Biochemist: The target is a bacterial guanosine-3',5'-bis(diphosphate) 3'-pyrophosphohydrolase: MNLERAIEIAQEAHKGVKDRGGHDYINHPIRVMHAMSNDQEKIVAILHDVVEDSDWTFERLKEEGFEDSVIESLRCVTKYSEEEDYQEFIKRAATNKIATKVKMADIEDNLDLSRLGTLTEKDLTRIEKYKKALKYLKAL

The starting binder is a nanobody, numbered sequentially rather than by an antibody scheme: QLQLVESGGGLVQAGGSMRLSCAASGSVSNYRMGWHRQAPGKQRELVAAIRAGFRKYDDSVKGRFTISRDNTKNTVYLQMNSLKVEDTAVYYCARWYPDEDEPGYWGQGTQVTVSS

This is the structural model for those sequences.
């Protein structure tokens, strides 16, 4: 499957969803995709929240014809559950080269404070979590 | 602005069942949705949450409460079975923004009172 189809799936999966700043959420995976170097990386980037945030499954993506390597990278950037420990999730993403690159760009996008309104104590805690994860991934 | 309106609360005897509904003025699909409750003199606590195919429950309600949603009606439900006096609280519907730890929107709440 090609990049155009992956973008269509992500647009459908995130249709109508707004971020805290009131902007279309699809803009986040689009920005992450644009930080990537090739089509395989871009496909993983644009789809990285699709399974986690929608009714799409890895099985449906396989049926669309996405390569097994793409599906494996997506498994590495998708949390197993709401209860998965964040640091263990980051370590799992680090086992895959594309997943590492995508997760780093994802975290960097989430750290862009220019798109946030007033920061809360919860925001500050989340920022520290993201900085720790990014430091870990960059050291690999 | 998104509006969340809870209904279905009231008085019920211990051991009984009740279903709460949360009608949203906008989409509930592809957002994390949830129910919190606040008992007198206590802090608001998460009861149940739903996101895509995942559900999470507070330990005190596992096996008794079920969260569900109907995306075509923009409605989230909380089915409460085997109710206990300690389930007495105001129940609030909530919606999170993507990638946020705290809800961005809250309903006004509906009272649930469980009598012995």
């Amino acid at each position: 499957m090609n990049l155009e189809r992956a973008i269509e799936i992500a647009q459908e999966a995130h249709k109508g969803v707004k971020d805290r700043g009131g902007h279309d959420y699809i803009n986040h995976p689009i920005r992450v995709m644009h930080a990537m170097s090739n089509d395989q990386e871009k496909i993983v980037a644009i789809l990285h929240d699709v399974v986690e945030d929608s009714d799409w499954t890895f099985e449906r993506l396989k049926e669309e014809g996405f390569e097994d390597s793409v599906i494996e990278s997506l498994r590495c950037v998708t949390k197993y559950s709401e209860e998965e420990d964040y640091q263990e999730f980051i370590k799992r993403a680090a086992t895959n080269k594309i997943a590492t690159k995508v997760k780093m760009a994802d975290i960097e996008d989430n750290l862009d404070l220019s798109r946030l309104g007033t920061l809360t104590e919860k925001d500050l805690t989340r920022i520290e979590k993201y900085k720790k994860a990014l430091k870990y991934l960059k050291a690999l | 602005q998104l509006q969340l309106v809870e209904s279905g609360g009231g008085l019920v005897q211990a051991g009984g069942s009740m279903r709460l509904s949360c009608a949203a003025s906008g989409s509930v699909s592809n957002y994390r949705m949830g129910w919190h409750r606040q008992a007198p003199g206590k802090q608001r606590e998460l009861v149940a949450a739903i996101r895509a195919g995942f559900r999470k429950y507070d330990d005190s309600v596992k096996g008794r409460f079920t969260i569900s949603r109907d995306n075509t009606k923009n409605t989230v439900y909380l089915q409460m079975n085997s109710l206990k006096v300690e389930d007495t609280a105001v129940y609030y519907c909530a919606r999170w923004y993507p990638d946020e730890d705290e809800p961005g929107y809250w309903g006004q709440g509906t009272q649930v009172t469980v009598s012995s």

What does the site look like?

Structural biologist: The structures and binding effects we discuss are all computed, not measured. The binder's CDR1 loop meets the target around Ala13, Val17 and Lys18. CDR2 faces an acidic patch of Glu52, Asp53 and Glu82, while CDR3 reaches Tyr25 and the basic Arg20, Lys122 and Arg126. Each mutant is compared with the baseline, the best design so far.

Biochemist: What does tyrosine in place of Ala52 do?

Structural biologist: It scores below the starting baseline. This CDR2 alanine rests against target Asp53 and Ser54, where a ring may lack room, though the mutant has no reliable pose to confirm that.

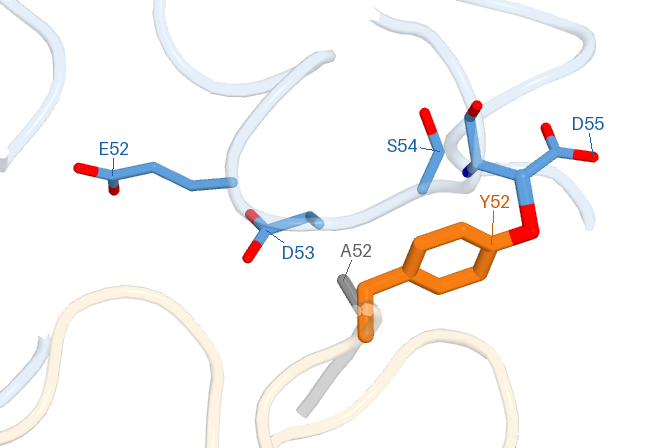
Tyrosine in place of Ala52 near target Asp53 and Ser54, with the old side chain gray, the new orange and target residues blue. In every panel, a dashed line is a polar contact in that particular model; only those that persist from model to model count as bonds in the text.

Biochemist: And isoleucine in place of Tyr31, in CDR1?

Structural biologist: Computed binding goes down. Tyr31 lies against target Val17 and hydrogen-bonds to the Lys18 backbone. Isoleucine's placement is uncertain, but its side chain cannot hydrogen-bond, which may contribute.

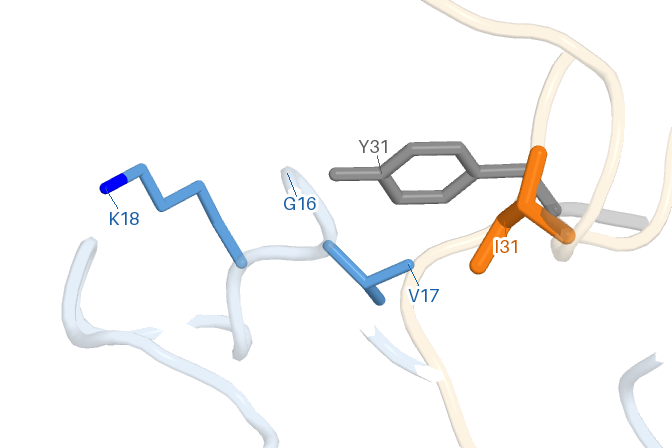
Isoleucine in place of Tyr31, beside target Val17 and Lys18.

Biochemist: In CDR3, what about valine in place of Pro98 and aspartate in place of Glu100?

Structural biologist: The pair scores below the baseline. Pro98 touches target Val17 and Tyr25, and Glu100 forms salt bridges with Arg20 and Arg126. The new contacts are unresolved; a looser loop or a shorter acid could be responsible.

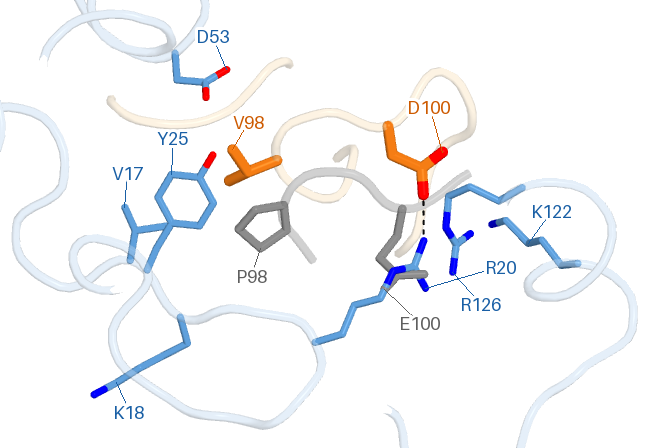
Valine in place of Pro98 and aspartate in place of Glu100, with target Val17, Arg20, Tyr25 and Arg126.

Biochemist: Aspartate in place of Tyr31, with tryptophan in place of both Glu100 and Glu102?

Structural biologist: Computed binding falls. The substitutions remove the ring against target Val17 and the acids paired with Arg20, Arg126 and Lys122. Without a dependable pose, I cannot say what replaces those contacts.

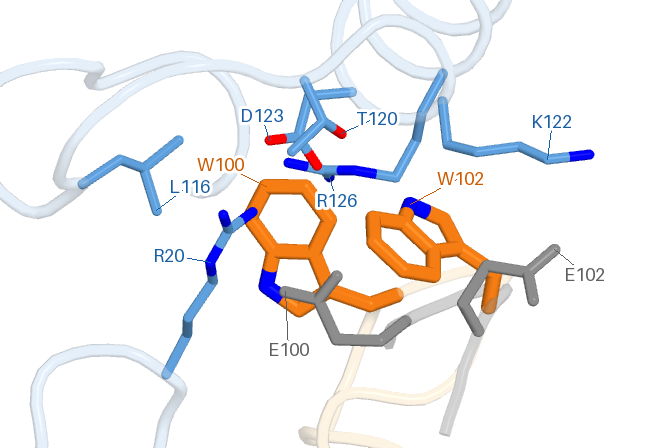
Tryptophan in place of Glu100 and Glu102, near target Arg20, Lys122 and Arg126.

Biochemist: Glycine in place of Asp99, plus aspartate in place of Glu100?

Structural biologist: This also scores below the baseline. Asp99 hydrogen-bonds to target Tyr25, and glycine has no side chain to offer. The shorter acid might also miss the target's arginines, but the geometry is unsettled.

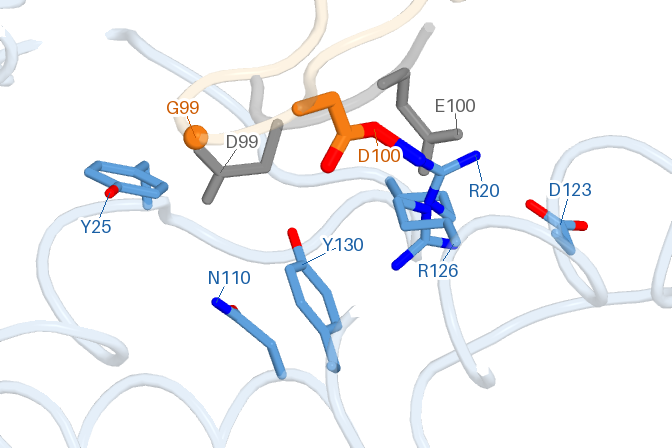
Glycine in place of Asp99 and aspartate in place of Glu100, with target Arg20, Tyr25 and Arg126.

Biochemist: How does proline in place of Tyr97 fare?

Structural biologist: Computed binding goes down sharply. This CDR3 tyrosine leans on target Asp19 and Arg20. No trustworthy pose emerges, but proline removes the aromatic surface and may distort the loop.

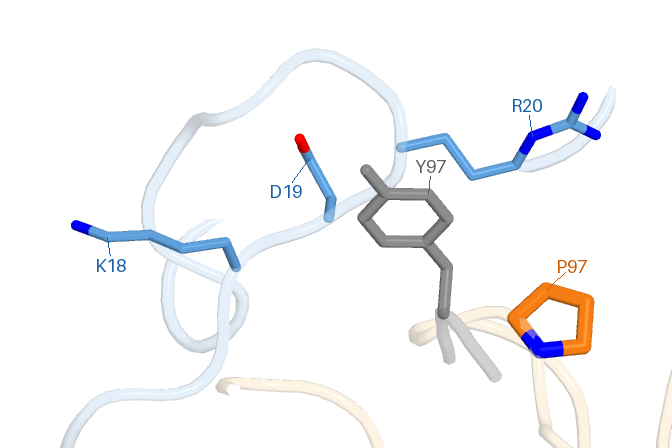
Proline in place of Tyr97, beside target Asp19 and Arg20.

Biochemist: Back in CDR2, glycine in place of Arg51?

Structural biologist: It scores below the baseline. Arg51 forms salt bridges with target Glu52, Asp53 and Glu82. The mutant cannot be placed reliably, but glycine presumably leaves those acids without a partner.

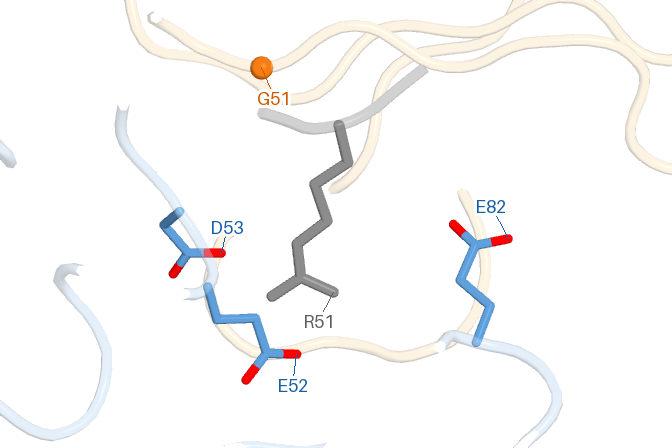
Glycine in place of Arg51, facing target Glu52, Asp53 and Glu82.

Biochemist: And tyrosine in place of Arg51?

Structural biologist: Again computed binding goes down. Tyrosine's contacts are uncertain, but bulk and a hydroxyl apparently do not replace arginine's interactions with the acidic patch.

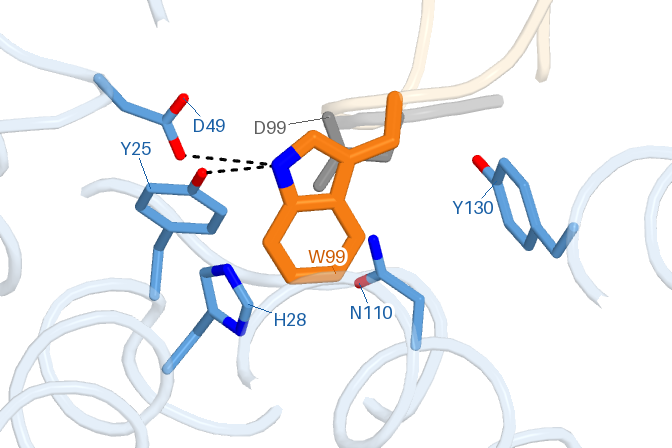
Tyrosine in place of Arg51, facing target Glu52, Asp53 and Glu82.

Biochemist: What about tryptophan in place of Asp99?

Structural biologist: That mutant scores below the baseline. Asp99 sits near the like-charged target Asp49, so removing its charge might seem helpful. Tryptophan has no clear pose; it may be too large or lose the bond to target Tyr25.

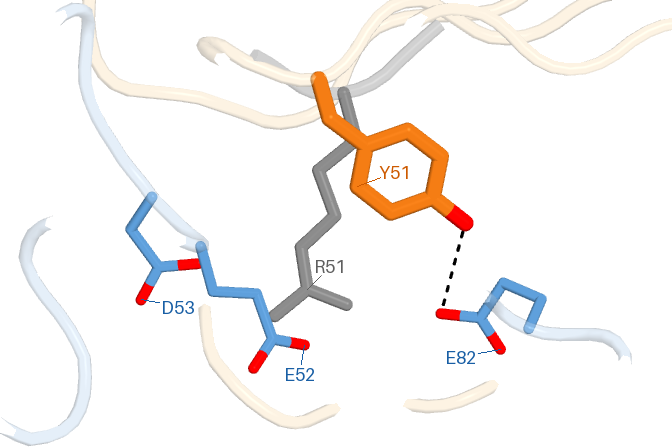
Tryptophan in place of Asp99, among target Tyr25, His28 and Asp49.

Biochemist: Isoleucine in place of Asn30, aspartate in place of Tyr97 and serine in place of Asp99?

Structural biologist: Computed binding drops. Asn30's hydrogen bond to the target's Ala13 backbone is at stake, along with Tyr97's packing and Asp99's hydrogen bond. The new arrangement is unclear, and I cannot single out one substitution.

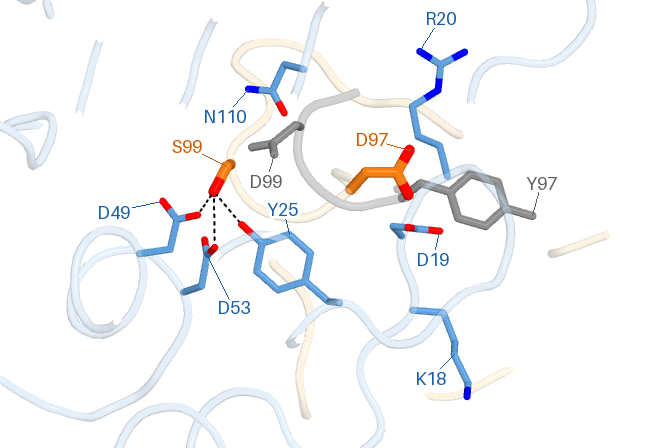
Serine in place of Asp99 and aspartate in place of Tyr97, with target Asp19, Arg20 and Tyr25.

Biochemist: Tyrosine in place of Pro98, with aspartate in place of Glu102?

Structural biologist: Together they score below the baseline. Tyrosine might crowd proline's spot against target Val17 and Tyr25, or aspartate might fall short of Lys122. No firm pose decides between these.

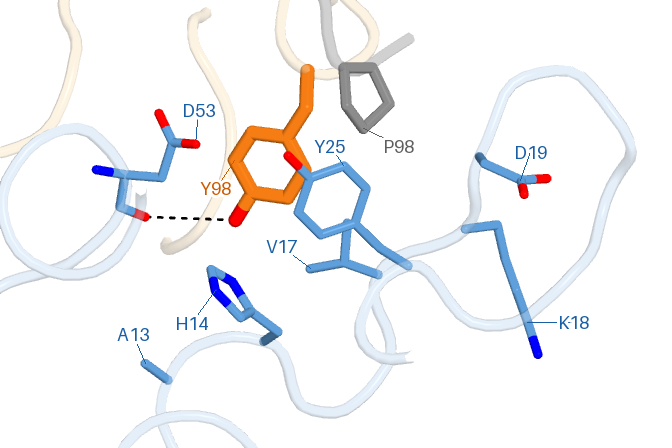
Tyrosine in place of Pro98, near target Val17 and Tyr25.

Biochemist: Aspartate in place of Asn30 and lysine in place of Tyr31?

Structural biologist: This scores far below the baseline. Both original residues hydrogen-bond to the target's backbone. The new contacts are unknown, but aspartate's side chain cannot donate to a carbonyl, and lysine lacks the ring that meets target Val17.

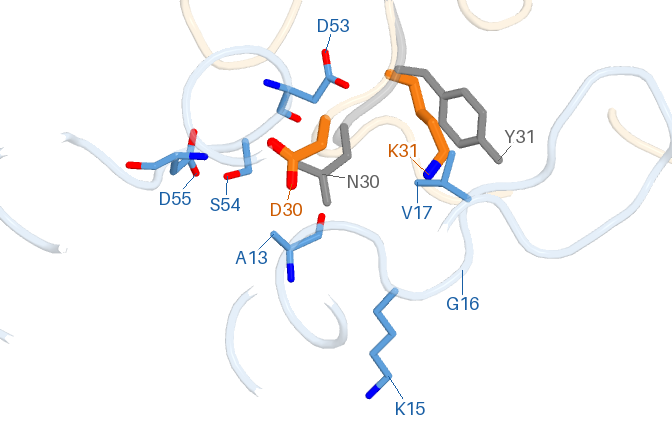
Aspartate in place of Asn30 and lysine in place of Tyr31, laid onto the baseline's pose near target Ala13 and Val17.

Biochemist: What about lysine in place of Asn30?

Structural biologist: Computed binding goes up, making this the new baseline. Asparagine bonds only to the target's Ala13 backbone, whereas lysine reaches the backbone of Glu12, Ala13 and Lys15 and rests against Ala13 and Val17. Its ammonium group probably suits the carbonyls exposed where a helix ends.

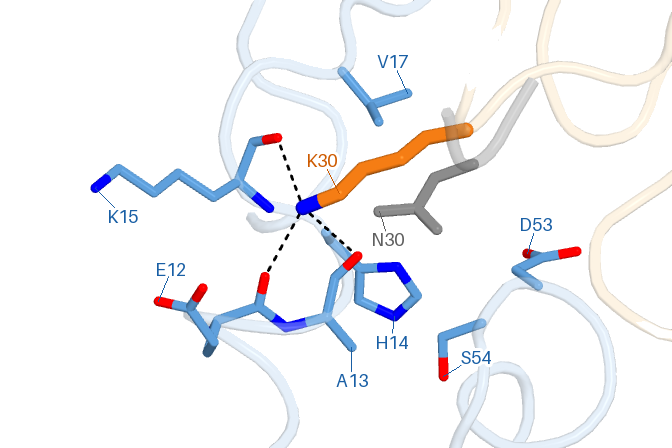
Lysine in place of Asn30, with target Glu12, Ala13, Lys15 and Val17.

Biochemist: From there, leucine in place of Lys30, tryptophan in place of Tyr31 and alanine in place of Pro98?

Structural biologist: Computed binding goes down steeply. Leucine cannot make lysine's hydrogen bonds, and all three replaced residues touch target Val17. That shared contact may be disrupted, although the mutant's pose is unreliable.

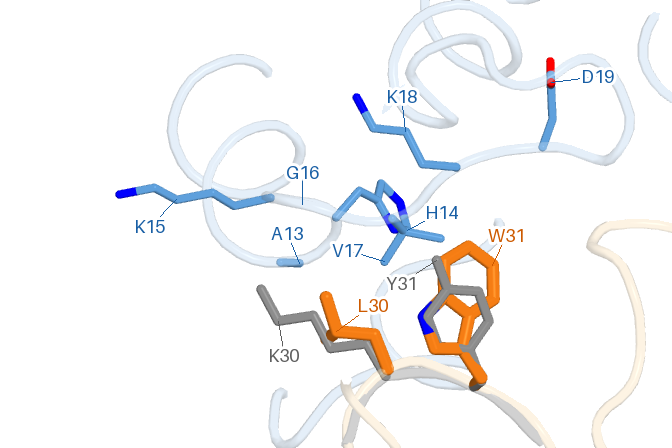
Leucine in place of Lys30 and tryptophan in place of Tyr31, overlaid on the baseline's pose near target Ala13, Val17 and Lys18.

Biochemist: Tyrosine in place of Lys56, glutamine in place of Asp99 and glutamate in place of Asp101?

Structural biologist: This scores above the baseline, and all three carry forward. In the Lys30 design, Asp99 lies near target Asp49 and Asp106. Neutral glutamine keeps the hydrogen bond to Tyr25 and adds others to His28, Asp49 and Asn110, though a backbone bond to Tyr130 disappears. Binder position 56, in CDR2, still touches target Glu82 and Glu83; position 101 still touches Arg126 and pairs with Lys129. Binder Glu100 gains packing against target Arg20. Relieved repulsion is plausible, but no substitution is isolated.

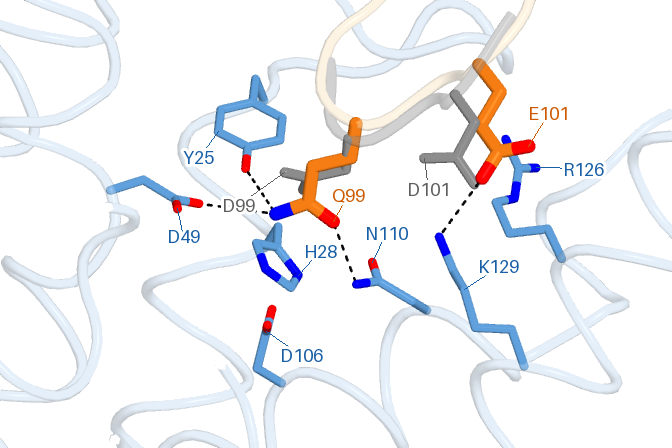
Glutamine in place of Asp99 and glutamate in place of Asp101, with target Tyr25, Asp49 and Lys129.

Biochemist: Arginine in place of Gly53 and histidine in place of Gln99?

Structural biologist: Computed binding rises, and both join the baseline. Gly53 in CDR2 has no stable contact, while arginine hydrogen-bonds to the target's backbone at Val51, Ser54, Asp55 and Trp56. Histidine trades glutamine's bonds for one to target Asp53 and nestles against Tyr25, Asp49, Glu52 and Asp53. Either could explain the gain. Binder Arg51 adds a bond to the target's Glu52 backbone, while binder Tyr56, Lys62 and Glu101 lose contact with target Glu82, Glu83 and Arg126, respectively.

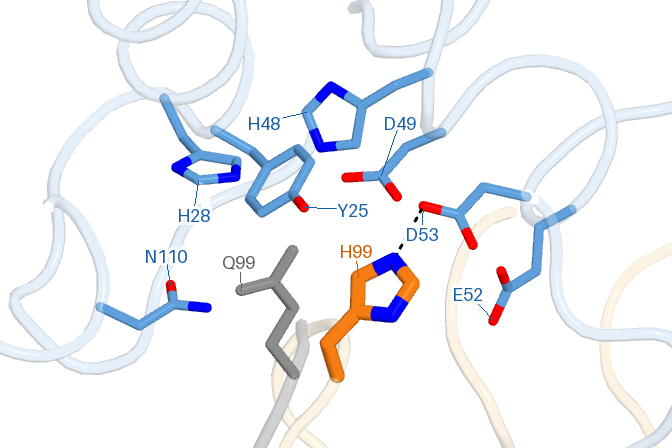
Histidine in place of Gln99, among target Tyr25, Asp49, Glu52 and Asp53.

Biochemist: Histidine in place of Arg51 and tryptophan in place of Glu101?

Structural biologist: The mutant scores about level, so the baseline stays. Histidine gives up arginine's salt bridges but touches and hydrogen-bonds to target Asp53. Tryptophan exchanges the salt bridge with target Lys129 for packing against Thr125, Arg126 and Lys129, and binder Lys62 pairs with target Glu83 again. Gains and losses may cancel.

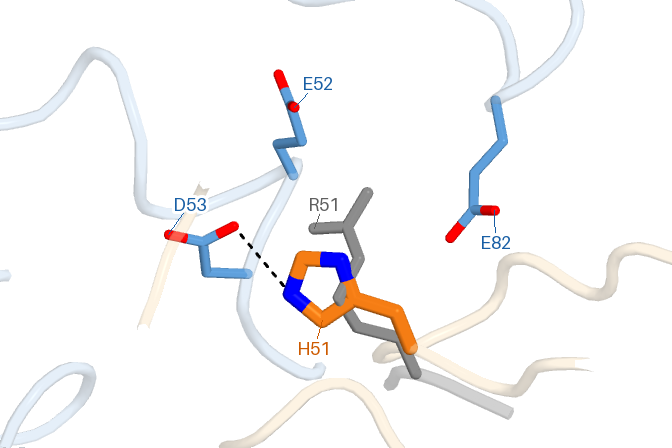
Histidine in place of Arg51, facing target Glu52, Asp53 and Glu82.

Biochemist: Which design ranks highest overall?

Structural biologist: The one carrying Lys30, Arg53, Tyr56, His99 and Glu101 scores far above the start, with a confidently predicted interface: QLQLVESGGGLVQAGGSMRLSCAASGSVSKYRMGWHRQAPGKQRELVAAIRARFRYYDDSVKGRFTISRDNTKNTVYLQMNSLKVEDTAVYYCARWYPHEEEPGYWGQGTQVTVSS

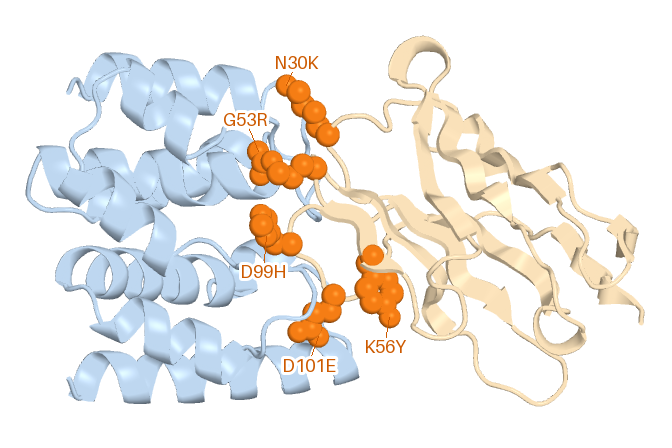
The final complex, with the target pale blue, the binder pale orange and side chains that differ from the start as orange spheres.

Biochemist: So what does this target want from a binder?

Structural biologist: In CDR1, the predictions favor lysine at 30, donating hydrogen bonds to the target's backbone, and tyrosine at 31 against target Val17. In CDR2, they favor a small residue at 52 between arginines: Arg51 for the acidic patch and Arg53 for the nearby backbone. Histidine at 51 holds level in combination with Trp101.

In CDR3, they favor Tyr97 and Pro98 for packing, and glutamates at 100 to 102 facing the target's arginines and lysines. Position 99 borders target acids and seems to suit a medium-sized, nonacidic hydrogen-bonding side chain, such as histidine or glutamine. The gains involving 53, 56, 99 and 101 come only from combined substitutions, so those preferences are less certain.

The predictions disfavor isoleucine at 31, glycine or tyrosine at 51, tyrosine at 52, tryptophan at 99 and, especially, proline at 97.